Interviewer: The target is a lipocalin-like domain-containing protein from Henriciella: MAESPPAPPYARFLGHWELDPASCRYEQGDPPASGQYIIREEVGLLVFDMAWTDKAGDAHTASFSGKADGVAVPFEGTDLIDSFVIAAESPSELNSSAYLKGEKLMQATRTLIDDETMRIVQTVYLPDGSAPSNRSVYYKRG

The starting design is a 78-residue minibinder: HMTLEEKFEKEFLEAEKRLKELKKEIDAVEAKVAAGQDSDAILAELASLRKQFLDLLAYIFFKFYGGFGIHKFSGSNQ

In silico complex, binder last:
């Protein structure tokens, strides 16, 4: 190919994002003391790399990847969920969801407030119909 | 010595086991209610077990499934 392919629908999310700890509004657990969120692309896969320091000062990382195509893929290693979905709902909304037997159990909603500001809301859907959530805001680092 | 990752995995497995135990306890009490054993004490027991189950389920998802995988600690506790 002589030129780069068209930008993917999630293109505005790609980059390095730094947590604003004061922005955190958690219904469950304690927010981290600091954190970063790297969203990048590898050969048609969207990759999420997260690193944070918790309230006690311990460092953590997490990573996951997949196609942002809205198609359910199997999840193994637990009885609590059996599939997940990554979907770019719009140029400013990028969601991941986990399911068990067709029921949504949790979702991460990533919203661009502007090109330099991303809000992430993680929601858990409990059997009693309640849906506690944890909210964080990230700023672009360059 | 256990690493932070091994401690985290142990906590997850213990929480998941307790969740399964709570589900069995709830099922047993629900069976009593379905059989007509619905005193105030039995209904209170069921409500308490359901609350414990919901609290534990939220704890598991928020602590261990942020990002759809079991979190790994990247640092060492050494």
């Amino acid at each position: 190919m002589a030129e780069s392919p068209p930008a993917p629908p999630y293109a505005r999310f790609l980059g390095h994002w730094e947590l604003d700890p004061a922005s955190c509004r958690y219904e469950q657990g304690d927010p981290p003391a600091s954190g970063q969120y790297i969203i990048r692309e590898e050969v048609g896969l969207l990759v999420f790399d997260m690193a944070w320091t918790d309230k006690a000062g311990d460092a953590h990382t997490a990573s996951f990847s997949g196609k942002a195509d809205g198609v359910a893929v199997p999840f193994e290693g637990t009885d609590l969920i059996d599939s997940f979905v990554i979907a770019a709902e719009s140029p400013s909304e990028l969601n991941s969801s986990a399911y068990l037997k067709g029921e949504k159990l949790m979702q991460a909603t990533r919203t661009l407030i502007d090109d330099e500001t991303m809000r992430i809301v993680q929601t858990v859907y409990l059997p009693d119909g309640s849906a506690p959530s944890n909210r964080s805001v990230y700023y672009k680092r360059g | 010595h256990m690493t932070l990752e091994e401690k985290f995995e142990k906590e997850f497995l213990e929480a998941e086991k307790r969740l399964k135990e709570l589900k069995k306890e709830i099922d047993a009490v629900e069976a009593k209610v379905a059989a007509g054993q619905d005193s105030d004490a039995i209904l209170a027991e069921l409500a308490s077990l359901r609350k414990q189950f919901l609290d534990l389920l939220a704890y598991i998802f928020f602590k261990f499934y942020g990002g759809f995988g079991i979190h790994k600690f990247s640092g060492s506790n050494q």

How does it sit?

Designer: All structures and binding effects here are computed, not measured. On the binder's second helix, L54, L57 and A58 cover the target's L126 to D128 loop, while F61 and F62 flank target V124. In the tail that follows, Y65 meets target F75 and T78, and F68 lies against strands bearing target F64 and A98. On the first helix, E16 hydrogen-bonds to target T78 and K20 forms a salt bridge with target D79.

Interviewer: Each trial is built on, and compared with, the best design so far. What does A58M+F73L do?

Designer: Predicted binding is greatly reduced, and no reliable pose emerges. A58 sits against target L126, where methionine may be too bulky, but F73, which touches target H60, changes too.

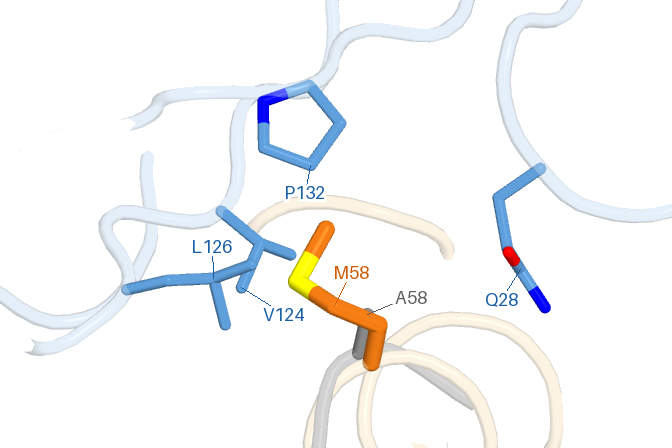
A58M overlaid on the earlier pose near target V124 and L126, with the old side chain gray, the new orange and target residues blue. The close-ups each come from a single predicted structure, whose polar contacts are dashed; the description keeps to bonds found in a majority of the models.

Interviewer: And F62Q+F68Q+H71T+G75M?

Designer: This reduces predicted binding. Q62 hydrogen-bonds to target N134 but gives up most of the ring's packing. Q68 loses target S96 to A98, and T71 leaves target W52. Polar side chains probably cannot replace that buried surface.

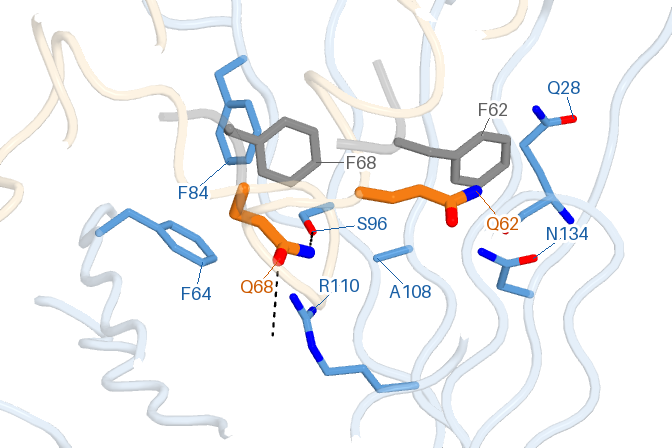
F68Q and F62Q with target Q28, F64, F84 and N134.

Interviewer: What about L54H+S74Q?

Designer: Predicted binding is reduced. H54 keeps leucine's contacts with target P127 and D128, Q74 loses only glancing ones, and F68 slips off target S96 to A98. The contacts don't show which change is responsible.

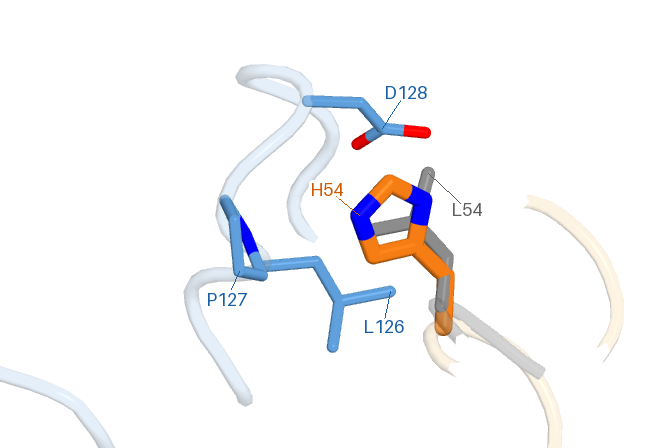
L54H beside target L126, P127 and D128.

Interviewer: F73H+S74I?

Designer: Predicted binding is essentially unchanged. The pose shifts, H73 leaves target H60, and F68 loses some strand contacts. I74 now nestles among target F64, F75 and F84, which may compensate.

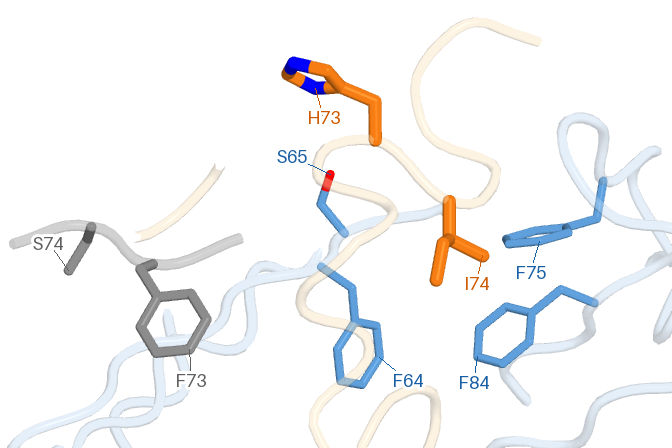
S74I and F73H near target F64, S65, F75 and F84, with the old binder overlaid on the new pose.

Interviewer: How does Y59K+F73W fare?

Designer: It leaves predicted binding about the same. Either residue at 59 only grazes target Q28, and W73 finds no lasting partner, so F73 looks dispensable. The binder moves, gaining first-helix contacts while F61 and Y65 lose target M106.

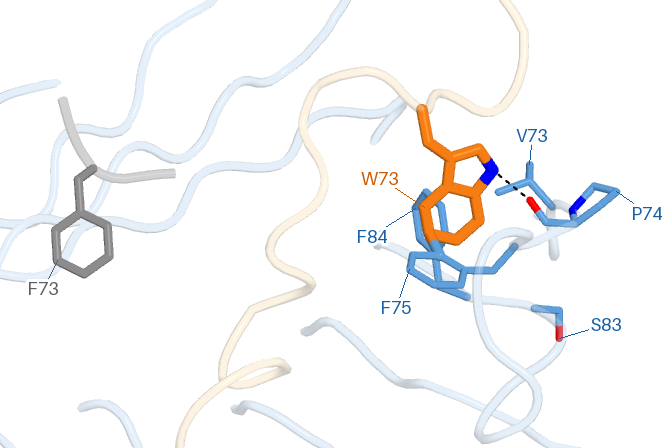
F73W near target F75 and F84, with the old binder overlaid on the new pose.

Interviewer: And F53L+F68W?

Designer: Predicted binding is roughly unchanged. In a shifted pose, W68 trades the old strand contacts for target P32, W52 and Y138, plus a hydrogen bond to target Y26. The target apparently has room for a larger ring. Position 53 loses just a faint touch on target P127.

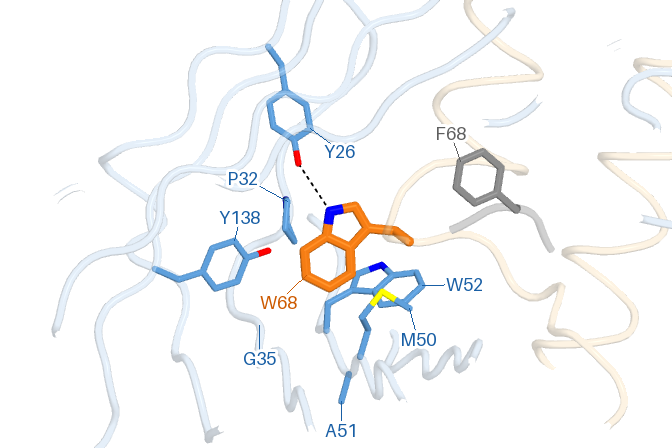
F68W among target Y26, P32, W52 and Y138, with the old binder overlaid on the new pose.

Interviewer: What happens with F53D+A58T+F62V+F68G?

Designer: Predicted binding is sharply reduced, with no dependable pose to inspect. Stripping two well-packed rings, F62 and F68, is a plausible cause, though no change is isolated.

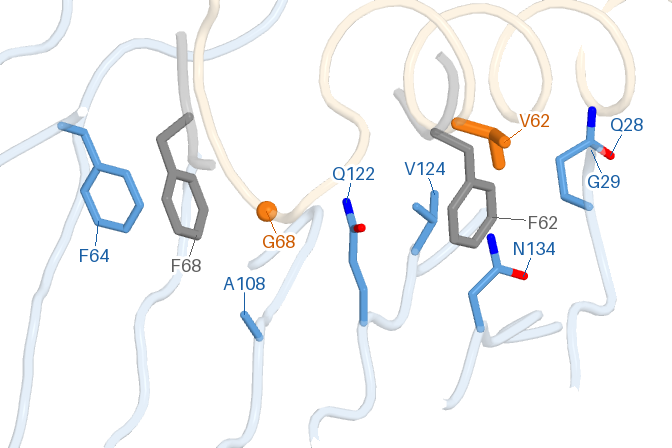
F68G and F62V overlaid on the earlier pose, near target F64, Q122 and V124.

Interviewer: F61V+G67W?

Designer: Predicted binding holds about level. As the pose adjusts, V61 loses target L80 and I81 but keeps target L105, M106 and V124, so a smaller hydrophobic residue may suffice. W67 only brushes target F64 and Q122.

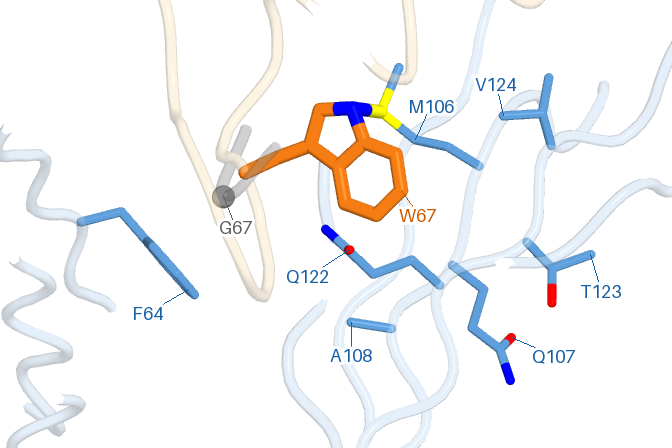
G67W near target F64, M106 and Q122.

Interviewer: What about Y65F+S76F?

Designer: Predicted binding is improved, and both changes are carried forward. Without its hydroxyl, residue 65 loses the hydrogen bond to target T78 but stays against target F75 and I81. The binder resettles, bringing F12 and I60 onto target L80, and this extra hydrophobic packing may explain the gain. F76 has no stable contact in this model.

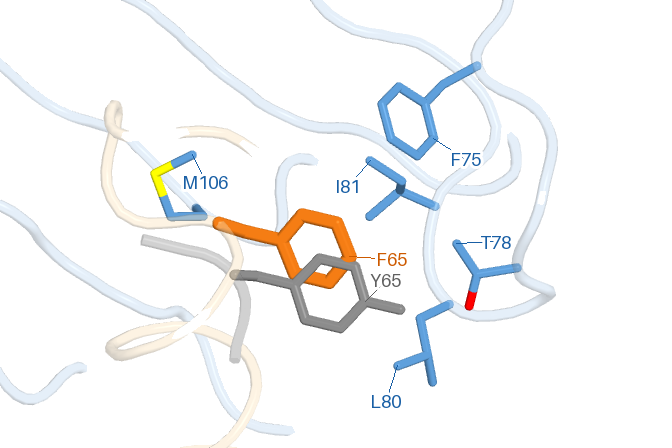
Y65F with target F75, T78 and I81.

Interviewer: And L19Y+L54E+L57E+F65M?

Designer: Predicted binding is greatly reduced, and the pose is uncertain. L54 and L57 had covered the loop around target P127, where glutamates would put charge on a nonpolar surface near the acidic target D128. Disturbing L19 on target L80, or F65 on target F75, could also contribute.

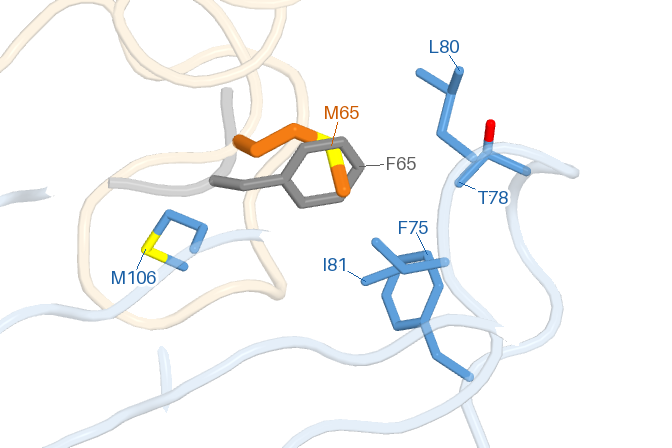
F65M with target F75, I81 and M106.

Interviewer: L57S+F62D?

Designer: Again predicted binding is greatly reduced, without a trustworthy pose. L57 had covered target L126, and F62 target V124 and P132. Small polar replacements probably suit these greasy surfaces poorly.

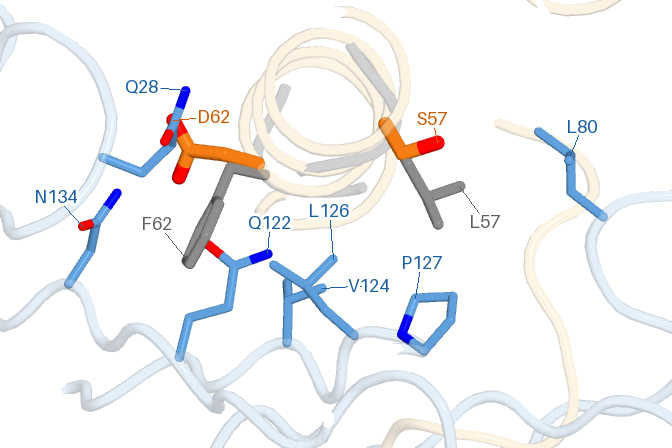
F62D and L57S overlaid on the earlier pose, near target V124, L126 and P127.

Interviewer: How does F12Q+L19V+L57A+F68M fare?

Designer: It reduces predicted binding severely, and no placement is convincing. F12 and L19 had shared target L80, L57 lay on target L126, and F68 on target M50. Thinning several hydrophobic contacts together is the likely problem.

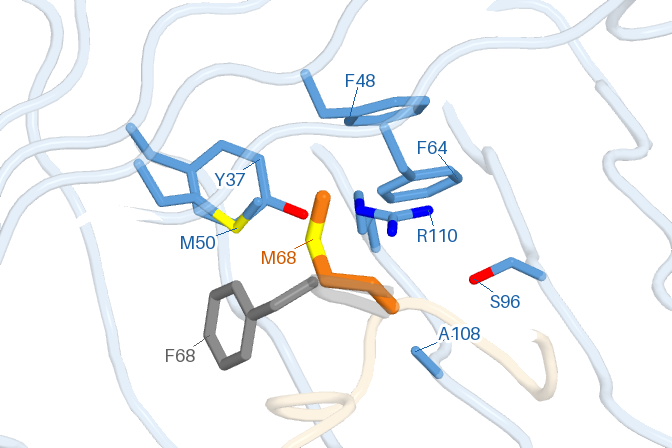
F68M overlaid on the earlier pose, near target Y37, M50 and F64.

Interviewer: What does F8M+A15K+L54D+H71M do?

Designer: It improves predicted binding and becomes the best design so far. D54 packs along target L126 to D128 and hydrogen-bonds to the backbone of target D128, which may outweigh their like charges. In the shifted pose, M71 reaches target W52 as residue 8 leaves it, and L4 gains target D58 and H60. K15 has no regular partner. No single change can claim the credit.

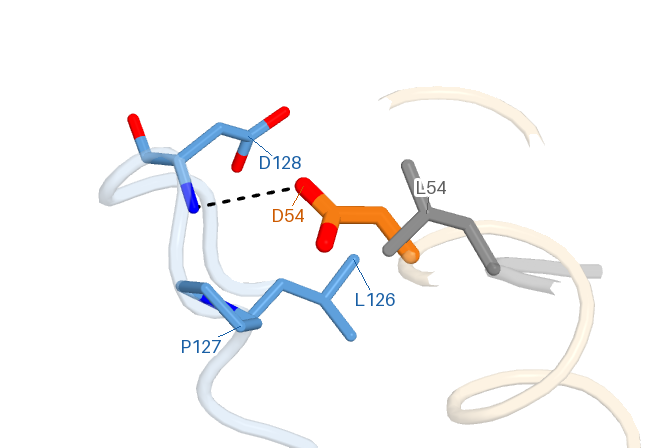
L54D beside target L126, P127 and D128.

Interviewer: And L4N+F12T+F61Y+Q78H?

Designer: Predicted binding is strongly reduced. N4 loses target H60, and T12 loses target L80. Y61 keeps most of its packing and adds a hydrogen bond to the backbone of target L80, so the first-helix losses seem the likelier cause, though burying a hydroxyl may also cost something.

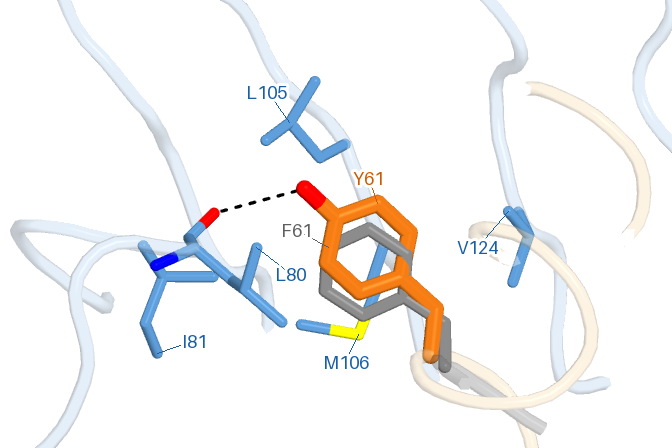
F61Y among target L80, L105, M106 and V124.

Interviewer: L57V+F65L?

Designer: Here predicted binding is reduced. V57 still reaches target L126, but L65 keeps only target M106, losing target F75, T78 and I81. Leucine seems too small to span that patch as a ring does.

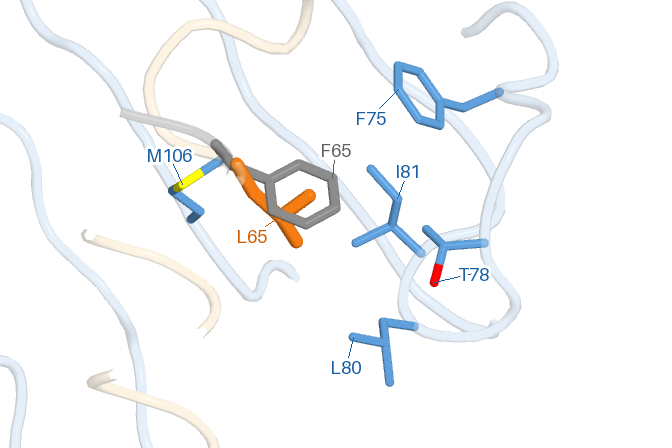
F65L with target F75, T78, I81 and M106.

Interviewer: What about G67W+K72Y?

Designer: Predicted binding is effectively unchanged. W67 exchanges a backbone hydrogen bond to target Q122 for packing against target Y26, I120 and S136. Y72 gains target W52, while F65 loses target F75. These trades may cancel out.

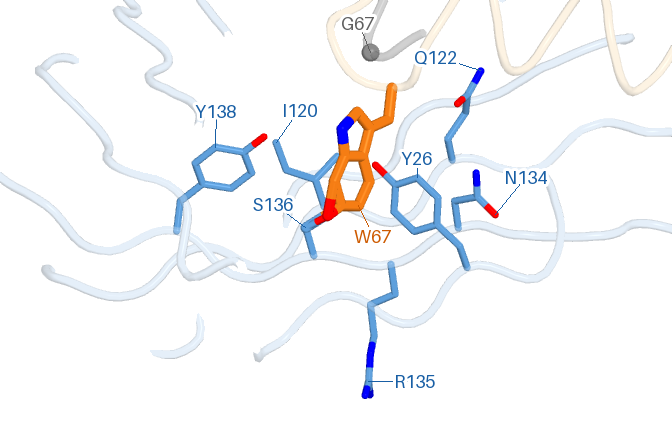
G67W with target Y26, I120, Q122 and S136.

Interviewer: How does F62H+N77I fare?

Designer: Predicted binding is greatly reduced. H62 retains nearly all of phenylalanine's neighbours, so its contacts hardly explain the drop, but a more polar ring may be costly to bury. I77 loses a light touch on target E76, and D54 loses its backbone bond to target D128.

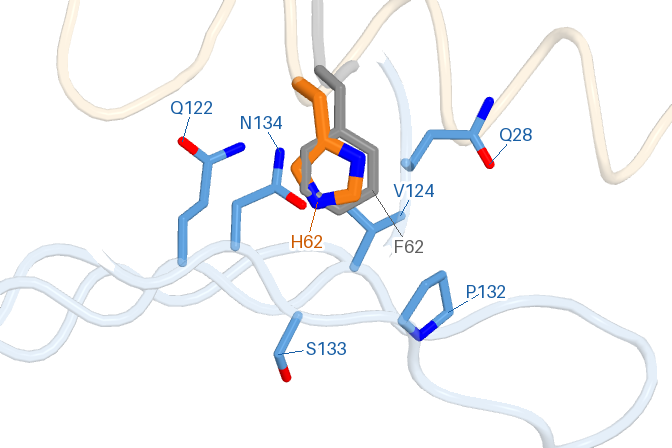
F62H among target Q28, V124, P132 and N134.

Interviewer: And D54M+Y59Q?

Designer: This pair reduces predicted binding steeply. M54 stays against target P127 and D128 but lacks aspartate's hydrogen bond, and several contacts loosen elsewhere. Residue 59 still only skims target Q28, which points toward position 54 without proving it.

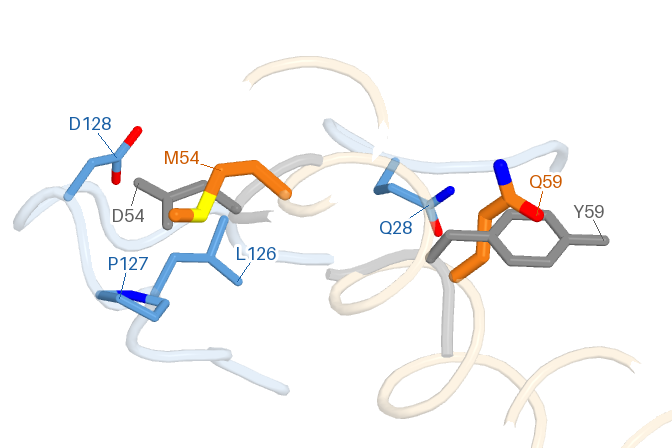
D54M and Y59Q with target Q28, P127 and D128.

Interviewer: What does M2L+G66P do?

Designer: Predicted binding is improved, and both changes are kept. G66 had hardly touched target Q122, whereas P66 rests against target W52. Proline suits an aromatic face and may also stiffen the start of the tail. N77 gains a backbone hydrogen bond with target E76, although F65 leaves target F75 and I81. Residue 2 has no lasting contact before or after, making proline the likelier contributor.

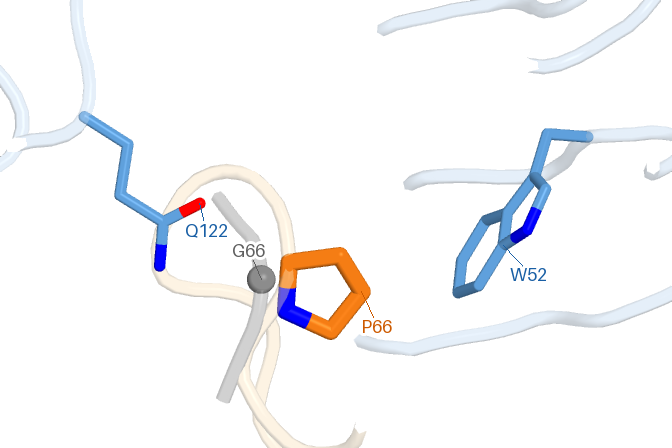
G66P with target W52 and Q122.

Interviewer: Which design is best overall?

Designer: The one carrying M2L+F8M+A15K+L54D+Y65F+G66P+H71M+S76F. Its predicted binding is greatly improved over the start, and its interface is modelled with confidence. Its sequence is: HLTLEEKMEKEFLEKEKRLKELKKEIDAVEAKVAAGQDSDAILAELASLRKQFDDLLAYIFFKFFPGFGIMKFSGFNQ

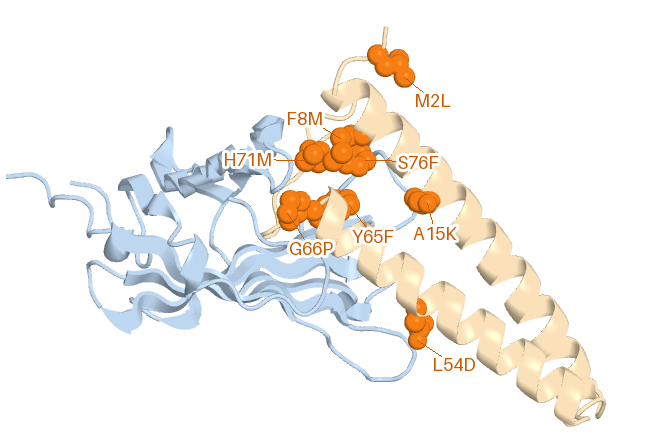
The final complex, with the target pale blue, the binder pale orange and side chains that differ from the start as orange spheres.

Interviewer: So what does this target want from a binder?

Designer: The predictions favor a hydrophobic second helix: leucine at 57 and a small residue at 58 against target L126, a nonpolar side chain at 61 on target L105 and M106, and phenylalanine at 62 by target V124 and P132. At its edge, they favor aspartate at 54, bonded to the backbone of target D128. On the first helix, hydrophobic L4 and F12 cover target H60 and L80, while E16 and K20 supply polar links to target T78 and D79.

In the tail, they favor phenylalanine at 65, an aromatic ring at 68, and P66 and M71 against target W52. F76 ends up on target F75, and the backbones of G67, I70 and N77 add hydrogen bonds. Positions 59 and 73 appear more forgiving.

Because the changes came in groups, these preferences are inferences. They argue against polar residues at 57 or 62, smaller side chains at 65 or 68, and removing several hydrophobic contacts at once.